# Fitting a nanobody to a Spiroplasma OB domain

How does a binder hold a surface that mixes charge with grease? Our target, an OB domain-containing protein from Spiroplasma, offers acidic D29, E53 and E58, nonpolar P25 and F77, and exposed backbone. Polar groups must give up water to meet a partner, so their pairing has to repay that cost.

Every structure and outcome here comes from computation, and none from experiment.

Target: MYNNNRSNNNFQRRNDDIISNVQFPIMGDKGTNFKTVNSKDGGSHDLFEFWVEDNGNEVHCIAWDDVANKLKSEFDFDNFKNIIITYKKRLNKFTEKTDYSVREFSLVA

Starting nanobody: DVQLQASGGGSVQAGGSLRLSCVASQNLFGRWLLGWYRQVPGSQRERVALIQGGSILYAGSVEGRFTISRDNAKNSIYLQMNNLKPEDSAVYYCRASRRDGYWGQGTQVTVSS

Numbering runs sequentially along each chain, without an antibody scheme. Mutated positions always belong to the binder. Each mutant is built on and compared with the template, the best design so far, which stays until a mutant beats it.

## Mutant 1

Problem: Does L57M+S97A+D100N weaken or strengthen the predicted grip?

Solution: It strengthens it, giving a new template. In CDR2, L57 touches target Q23, while flexible M57 also reaches P25 and N82. CDR3 positions 97 and 100 still only graze the target, though D100N removes a negative charge near its E58. Framework R45 gains hydrogen bonds to target N57 and the N55 backbone. Any of the mutations could be responsible.

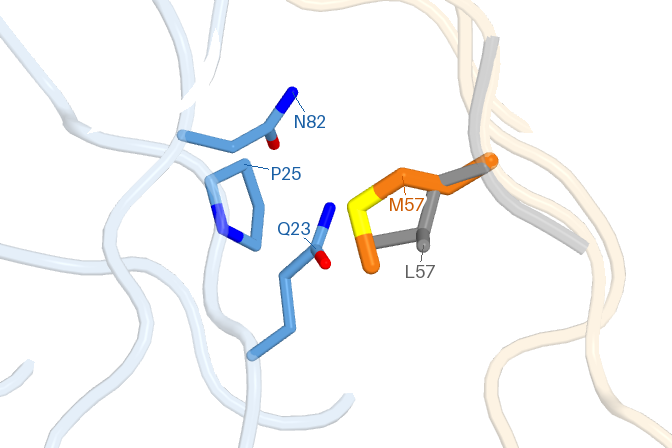
L57M beside Q23, P25 and N82, with the old side chain gray, the new orange and target residues blue. Only one of the repeated predictions is pictured each time, with dashes for its possible hydrogen bonds; a bond that most other predictions lack is treated as absent in the text.

## Mutant 2

Problem: Is L50Y+M57W+R98K predicted to enhance affinity, reduce it or leave it alone?

Solution: It is about neutral in the model. In CDR2, Y50 keeps leucine's contact with target P25 and adds a hydrogen bond to N82, but bulky W57 loses most of methionine's contacts. K98 preserves the salt bridge to target D29. Gains and losses may cancel.

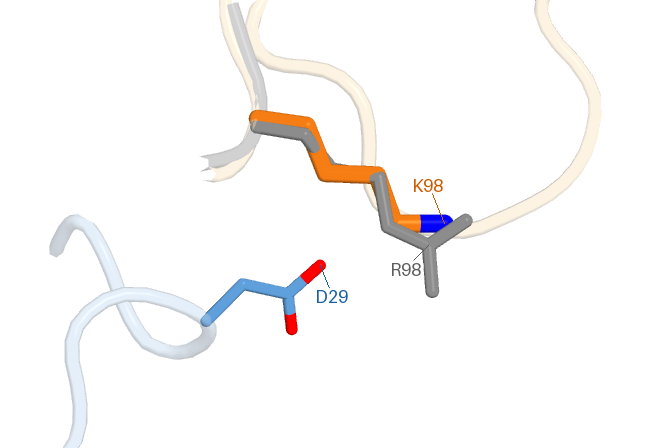
R98K beside target D29.

## Mutant 3

Problem: Is Q52E+R95Y predicted to bind more tightly than the template?

Solution: No, far more weakly, with no reliable placement. Q52 in CDR2 hydrogen-bonds to the target's I26 backbone, and glutamate lacks its donor group. Tyrosine cannot replace the salt bridge from R95 in CDR3 to target E58. Either loss could matter.

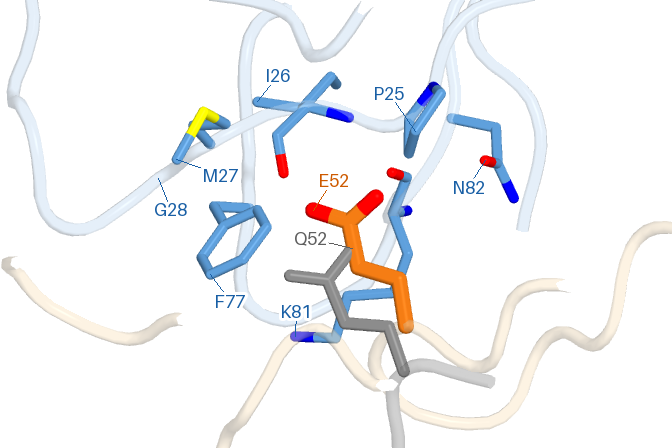
Q52E overlaid on the template's pose, near target I26, F77 and K81.

## Mutant 4

Problem: What does L50E+R98H+N100R do to the modelled grip?

Solution: It weakens it greatly, leaving the pose uncertain. E50 puts charge against the target's nonpolar P25, and mostly neutral histidine is a poor salt-bridge partner for D29. Arginine near target E58 evidently cannot compensate.

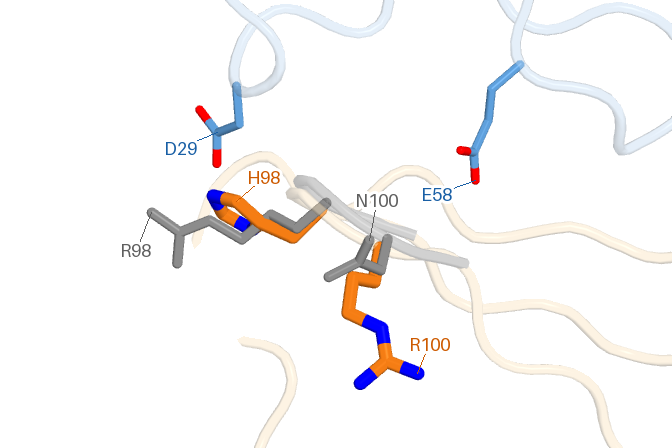
R98H+N100R overlaid on the template's pose, near target D29 and E58.

## Mutant 5

Problem: How would you classify the predicted affinity effect of L33S+L50Y+R98E?

Solution: Strongly reducing, and no dependable complex emerges. Serine shortens CDR1's L33, which rests on target P25 and E53, while E98 would face like-charged D29. Since Y50 is tolerated in mutant 2, suspicion falls on these two.

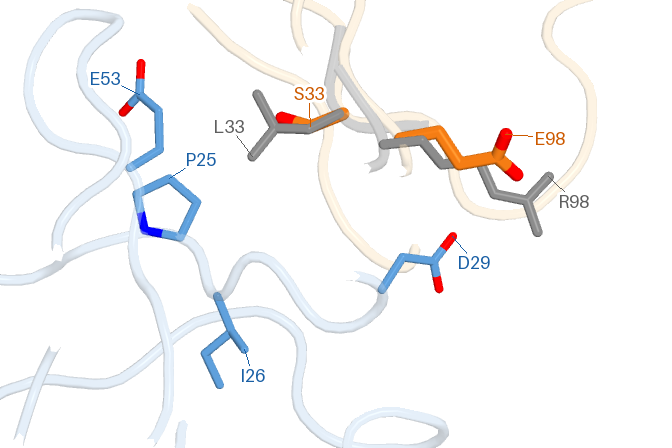
L33S+R98E overlaid on the template's pose, near target P25, D29 and E53.

## Mutant 6

Problem: Should we expect A97N+R98T+R99K to bind more tightly?

Solution: No, predicted binding is much weaker and the pose unsettled. Position 97 only brushes target M27, and K99 keeps its charge, although it may lose arginine's hydrogen bond to the target's D29 backbone. Short, neutral T98 cannot form a salt bridge with D29, making it a plausible culprit.

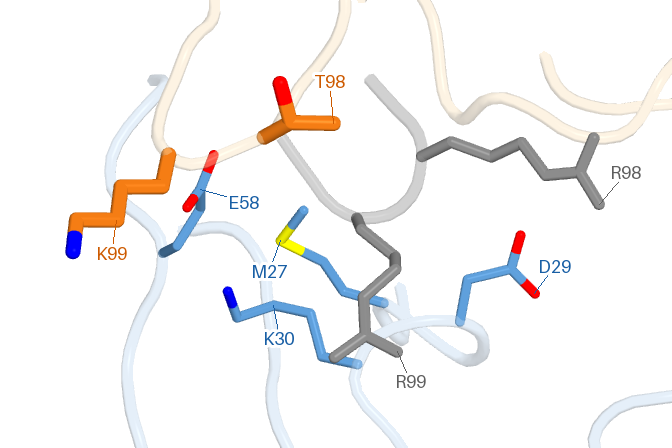
R98T+R99K overlaid on the template's pose, near target D29 and K30.

## Mutant 7

Problem: Does L50I+R98K+R99K loosen or tighten the computed hold?

Solution: It tightens it, and this becomes the template. I50 still lies against target P25. K98 touches target D29 without the salt bridge, and K99 keeps its backbone hydrogen bond to K30 but loses the bond to D29. The contacts do not explain the gain, though both positive charges remain.

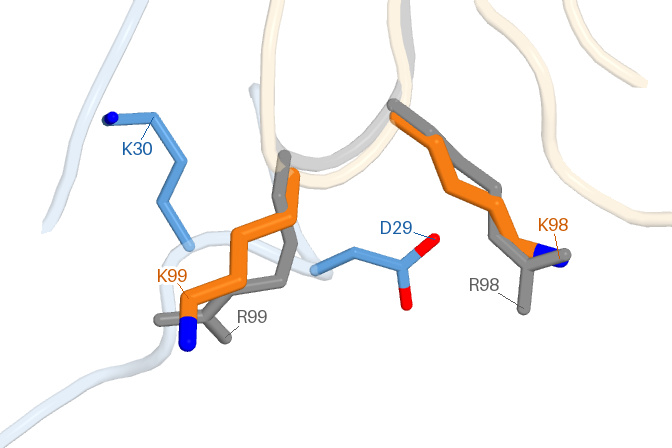
R98K+R99K beside target D29 and K30.

## Mutant 8

Problem: Is R95K+K98L enhancing, reducing or neutral for predicted affinity?

Solution: Sharply reducing in the model, with no trustworthy pose. R95 rests on target G56 and forms a salt bridge with E58, an arrangement that shorter lysine may not reproduce. L98 also removes the positive charge beside target D29, so we cannot blame lysine alone.

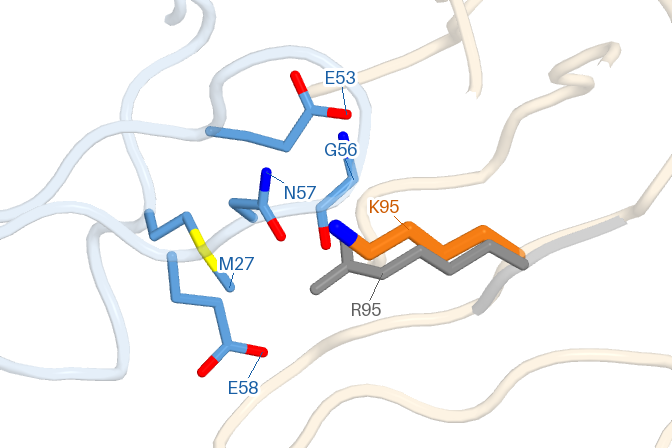
R95K overlaid on the template's pose, near target E53, G56 and E58.

## Mutant 9

Problem: Does I50L+R95Y+G101N outdo the template in predicted binding?

Solution: No, it falls far behind and cannot be placed reliably. Leucine has already served at 50. More likely causes are losing R95's salt bridge to target E58, or crowding CDR3 at G101, whose backbone hydrogen-bonds to that same glutamate.

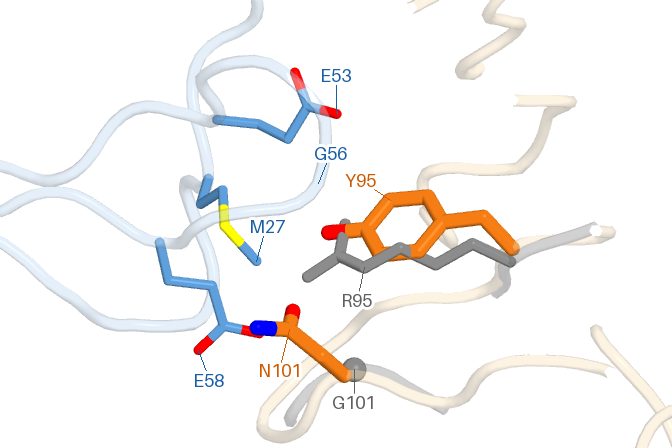
R95Y+G101N overlaid on the template's pose, near target G56 and E58.

## Mutant 10

Problem: Is the predicted grip weaker or stronger with R31D+L33Y+Q52W?

Solution: Far weaker, and the binding mode is unresolved. CDR1's R31 forms salt bridges with target D29 and D78, which aspartate would repel. Large rings at 33 and 52 may also crowd the target around P25 and I26.

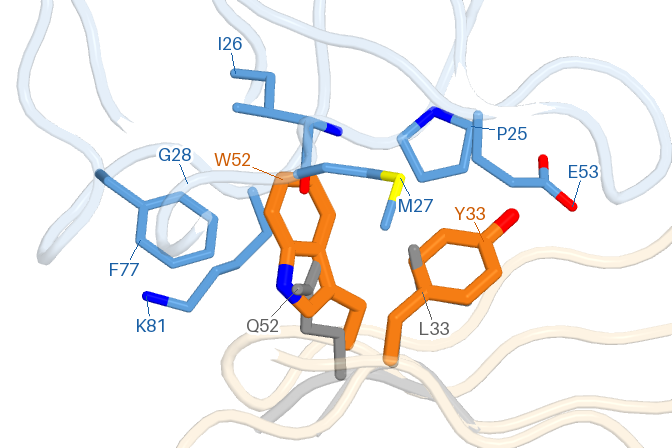
L33Y+Q52W overlaid on the template's pose, near target P25, I26 and F77.

## Mutant 11

Problem: Which affinity class does the model give Q52I+S55A+K99R?

Solution: Strongly reducing, by prediction. I52 still touches target F77 and K81 but loses the hydrogen bond to the I26 backbone. In CDR2, A55 gives up serine's hydrogen bond to target N82 and its contact with K81. R99 regains its bond to target D29, and K98 its salt bridge, yet these apparently cannot offset the CDR2 losses.

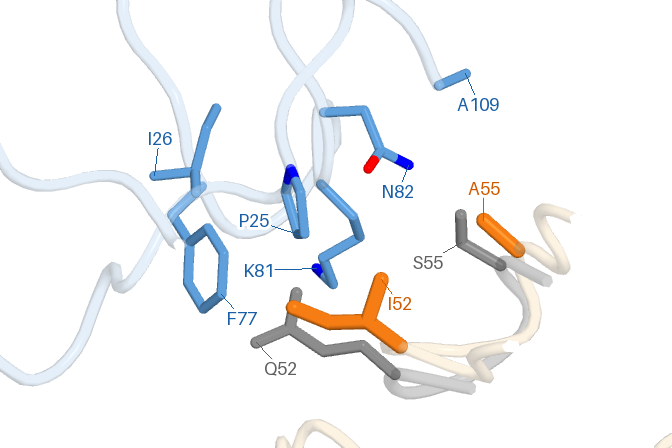
Q52I+S55A beside target I26, F77, K81 and N82.

## Mutant 12

Problem: Is tighter binding predicted for L33Q+M57N+G101I?

Solution: No, much weaker binding, without a credible pose. Polar amides replace L33 and M57, both nonpolar partners of target P25. Branched isoleucine may also strain the backbone at 101, where it meets target E58.

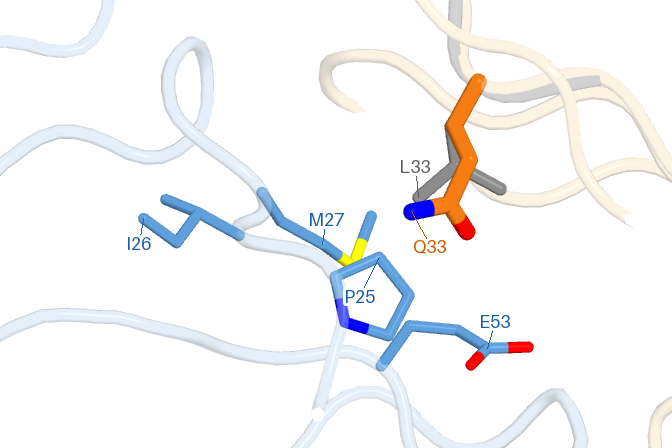
L33Q overlaid on the template's pose, near target P25 and E53.

## Mutant 13

Problem: Which way does Q52A+R95H move the computed grip?

Solution: Steeply down, and the placement is doubtful. Alanine cannot supply Q52's hydrogen bond to target I26 and offers little to F77. Histidine lacks arginine's reach and steady charge for target E58. Their separate costs are unknown.

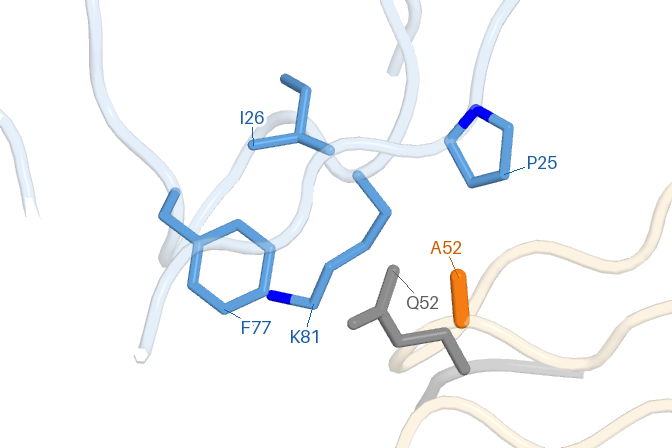
Q52A overlaid on the template's pose, near target I26, F77 and K81.

## Mutant 14

Problem: Would you call L33E+I50V+G101E enhancing, reducing or neutral for modelled affinity?

Solution: Heavily reducing in the prediction, with no convincing complex. V50 merely trims a side chain beside target P25. The new glutamates sit by target E53 and E58, so repulsion is the likelier explanation.

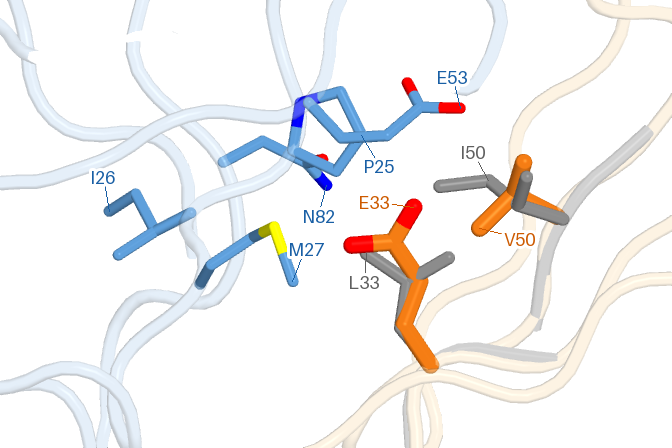
L33E+I50V overlaid on the template's pose, near target P25 and E53.

## Mutant 15

Problem: Does R31Y+G101S bind more tightly in the model?

Solution: No, predicted binding is essentially unchanged. Y31 trades arginine's salt bridges for packing against target F77, D78 and K81. S101 loses the backbone hydrogen bond to target E58, while K98 regains its salt bridge to D29. The lost bonds seem dispensable, at least in this combination.

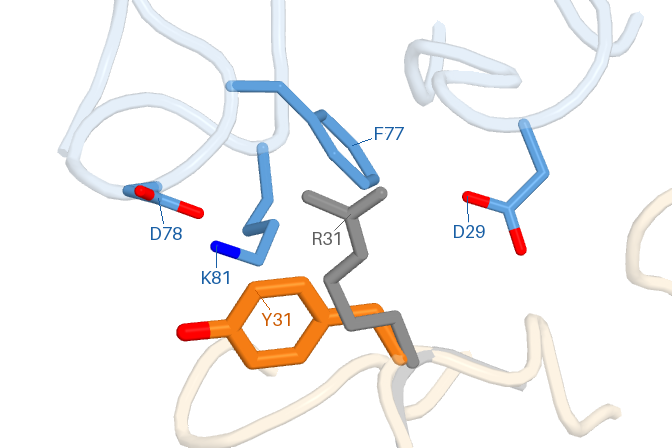
R31Y beside target D29, F77, D78 and K81.

## Mutant 16

Problem: Does R31N+I50V strengthen or weaken the predicted hold?

Solution: It strengthens it, and the template changes. N31 gives up arginine's salt bridges, keeps contact with target F77 and hydrogen-bonds to K81. A neutral amide may suit this spot between acids and a lysine. V50 only skims target P25, while K98 recovers its salt bridge to D29. Neither mutation is tested alone.

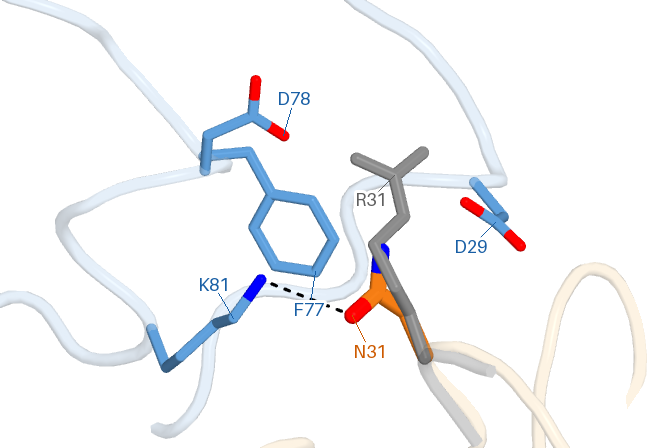
R31N beside target D29, F77, D78 and K81.

## Mutant 17

Problem: How does N31D+Q52Y+M57D rate for predicted affinity?

Solution: Strongly reducing in the model, with the pose undetermined. D31 brings negative charge near target D29 and D78, Y52 replaces the amide that bonds to I26, and D57 puts charge where methionine covers Q23 and P25. Each could contribute.

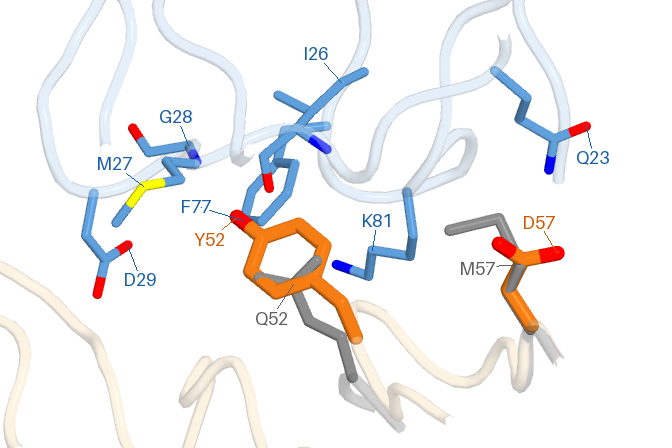
Q52Y+M57D overlaid on the template's pose, near target Q23, I26 and F77.

## What this target asks for

The best design is mutant 16, which differs from the start by R31N+L50V+L57M+S97A+R98K+R99K+D100N. It is predicted to bind far better than the start, with a confidently modelled interface.

Final nanobody: DVQLQASGGGSVQAGGSLRLSCVASQNLFGNWLLGWYRQVPGSQRERVAVIQGGSIMYAGSVEGRFTISRDNAKNSIYLQMNNLKPEDSAVYYCRAAKKNGYWGQGTQVTVSS

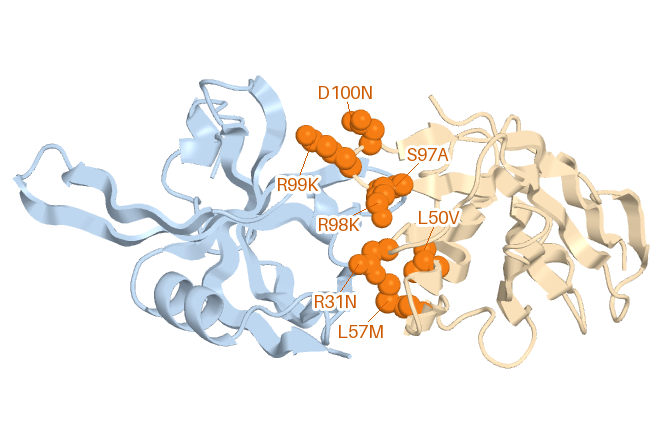
The final complex, target pale blue and binder pale orange, with side chains that differ from the start as orange spheres.

The predictions favor positive CDR3 side chains facing the target's acids: arginine at 95 for E58, and lysine or arginine at 98 for D29. They favor Q52 for the target's I26 backbone, S55 for its N82, and nonpolar L33 and M57 around its P25. Every mutant altering 33, 52 or 95 fares far worse, although always alongside other mutations. Framework Y37, R45, R47 and W103 meet the target between E53 and N57, but are never varied.

There is more freedom at binder position 31, where asparagine or tyrosine can replace arginine, and at 50, which accepts leucine, isoleucine, valine or tyrosine. Lysine serves at 99, and 101 is best kept small. The predictions argue against adding acidic side chains to this interface, removing the positive charge at 95 or 98, and giving up CDR2's hydrogen bonds.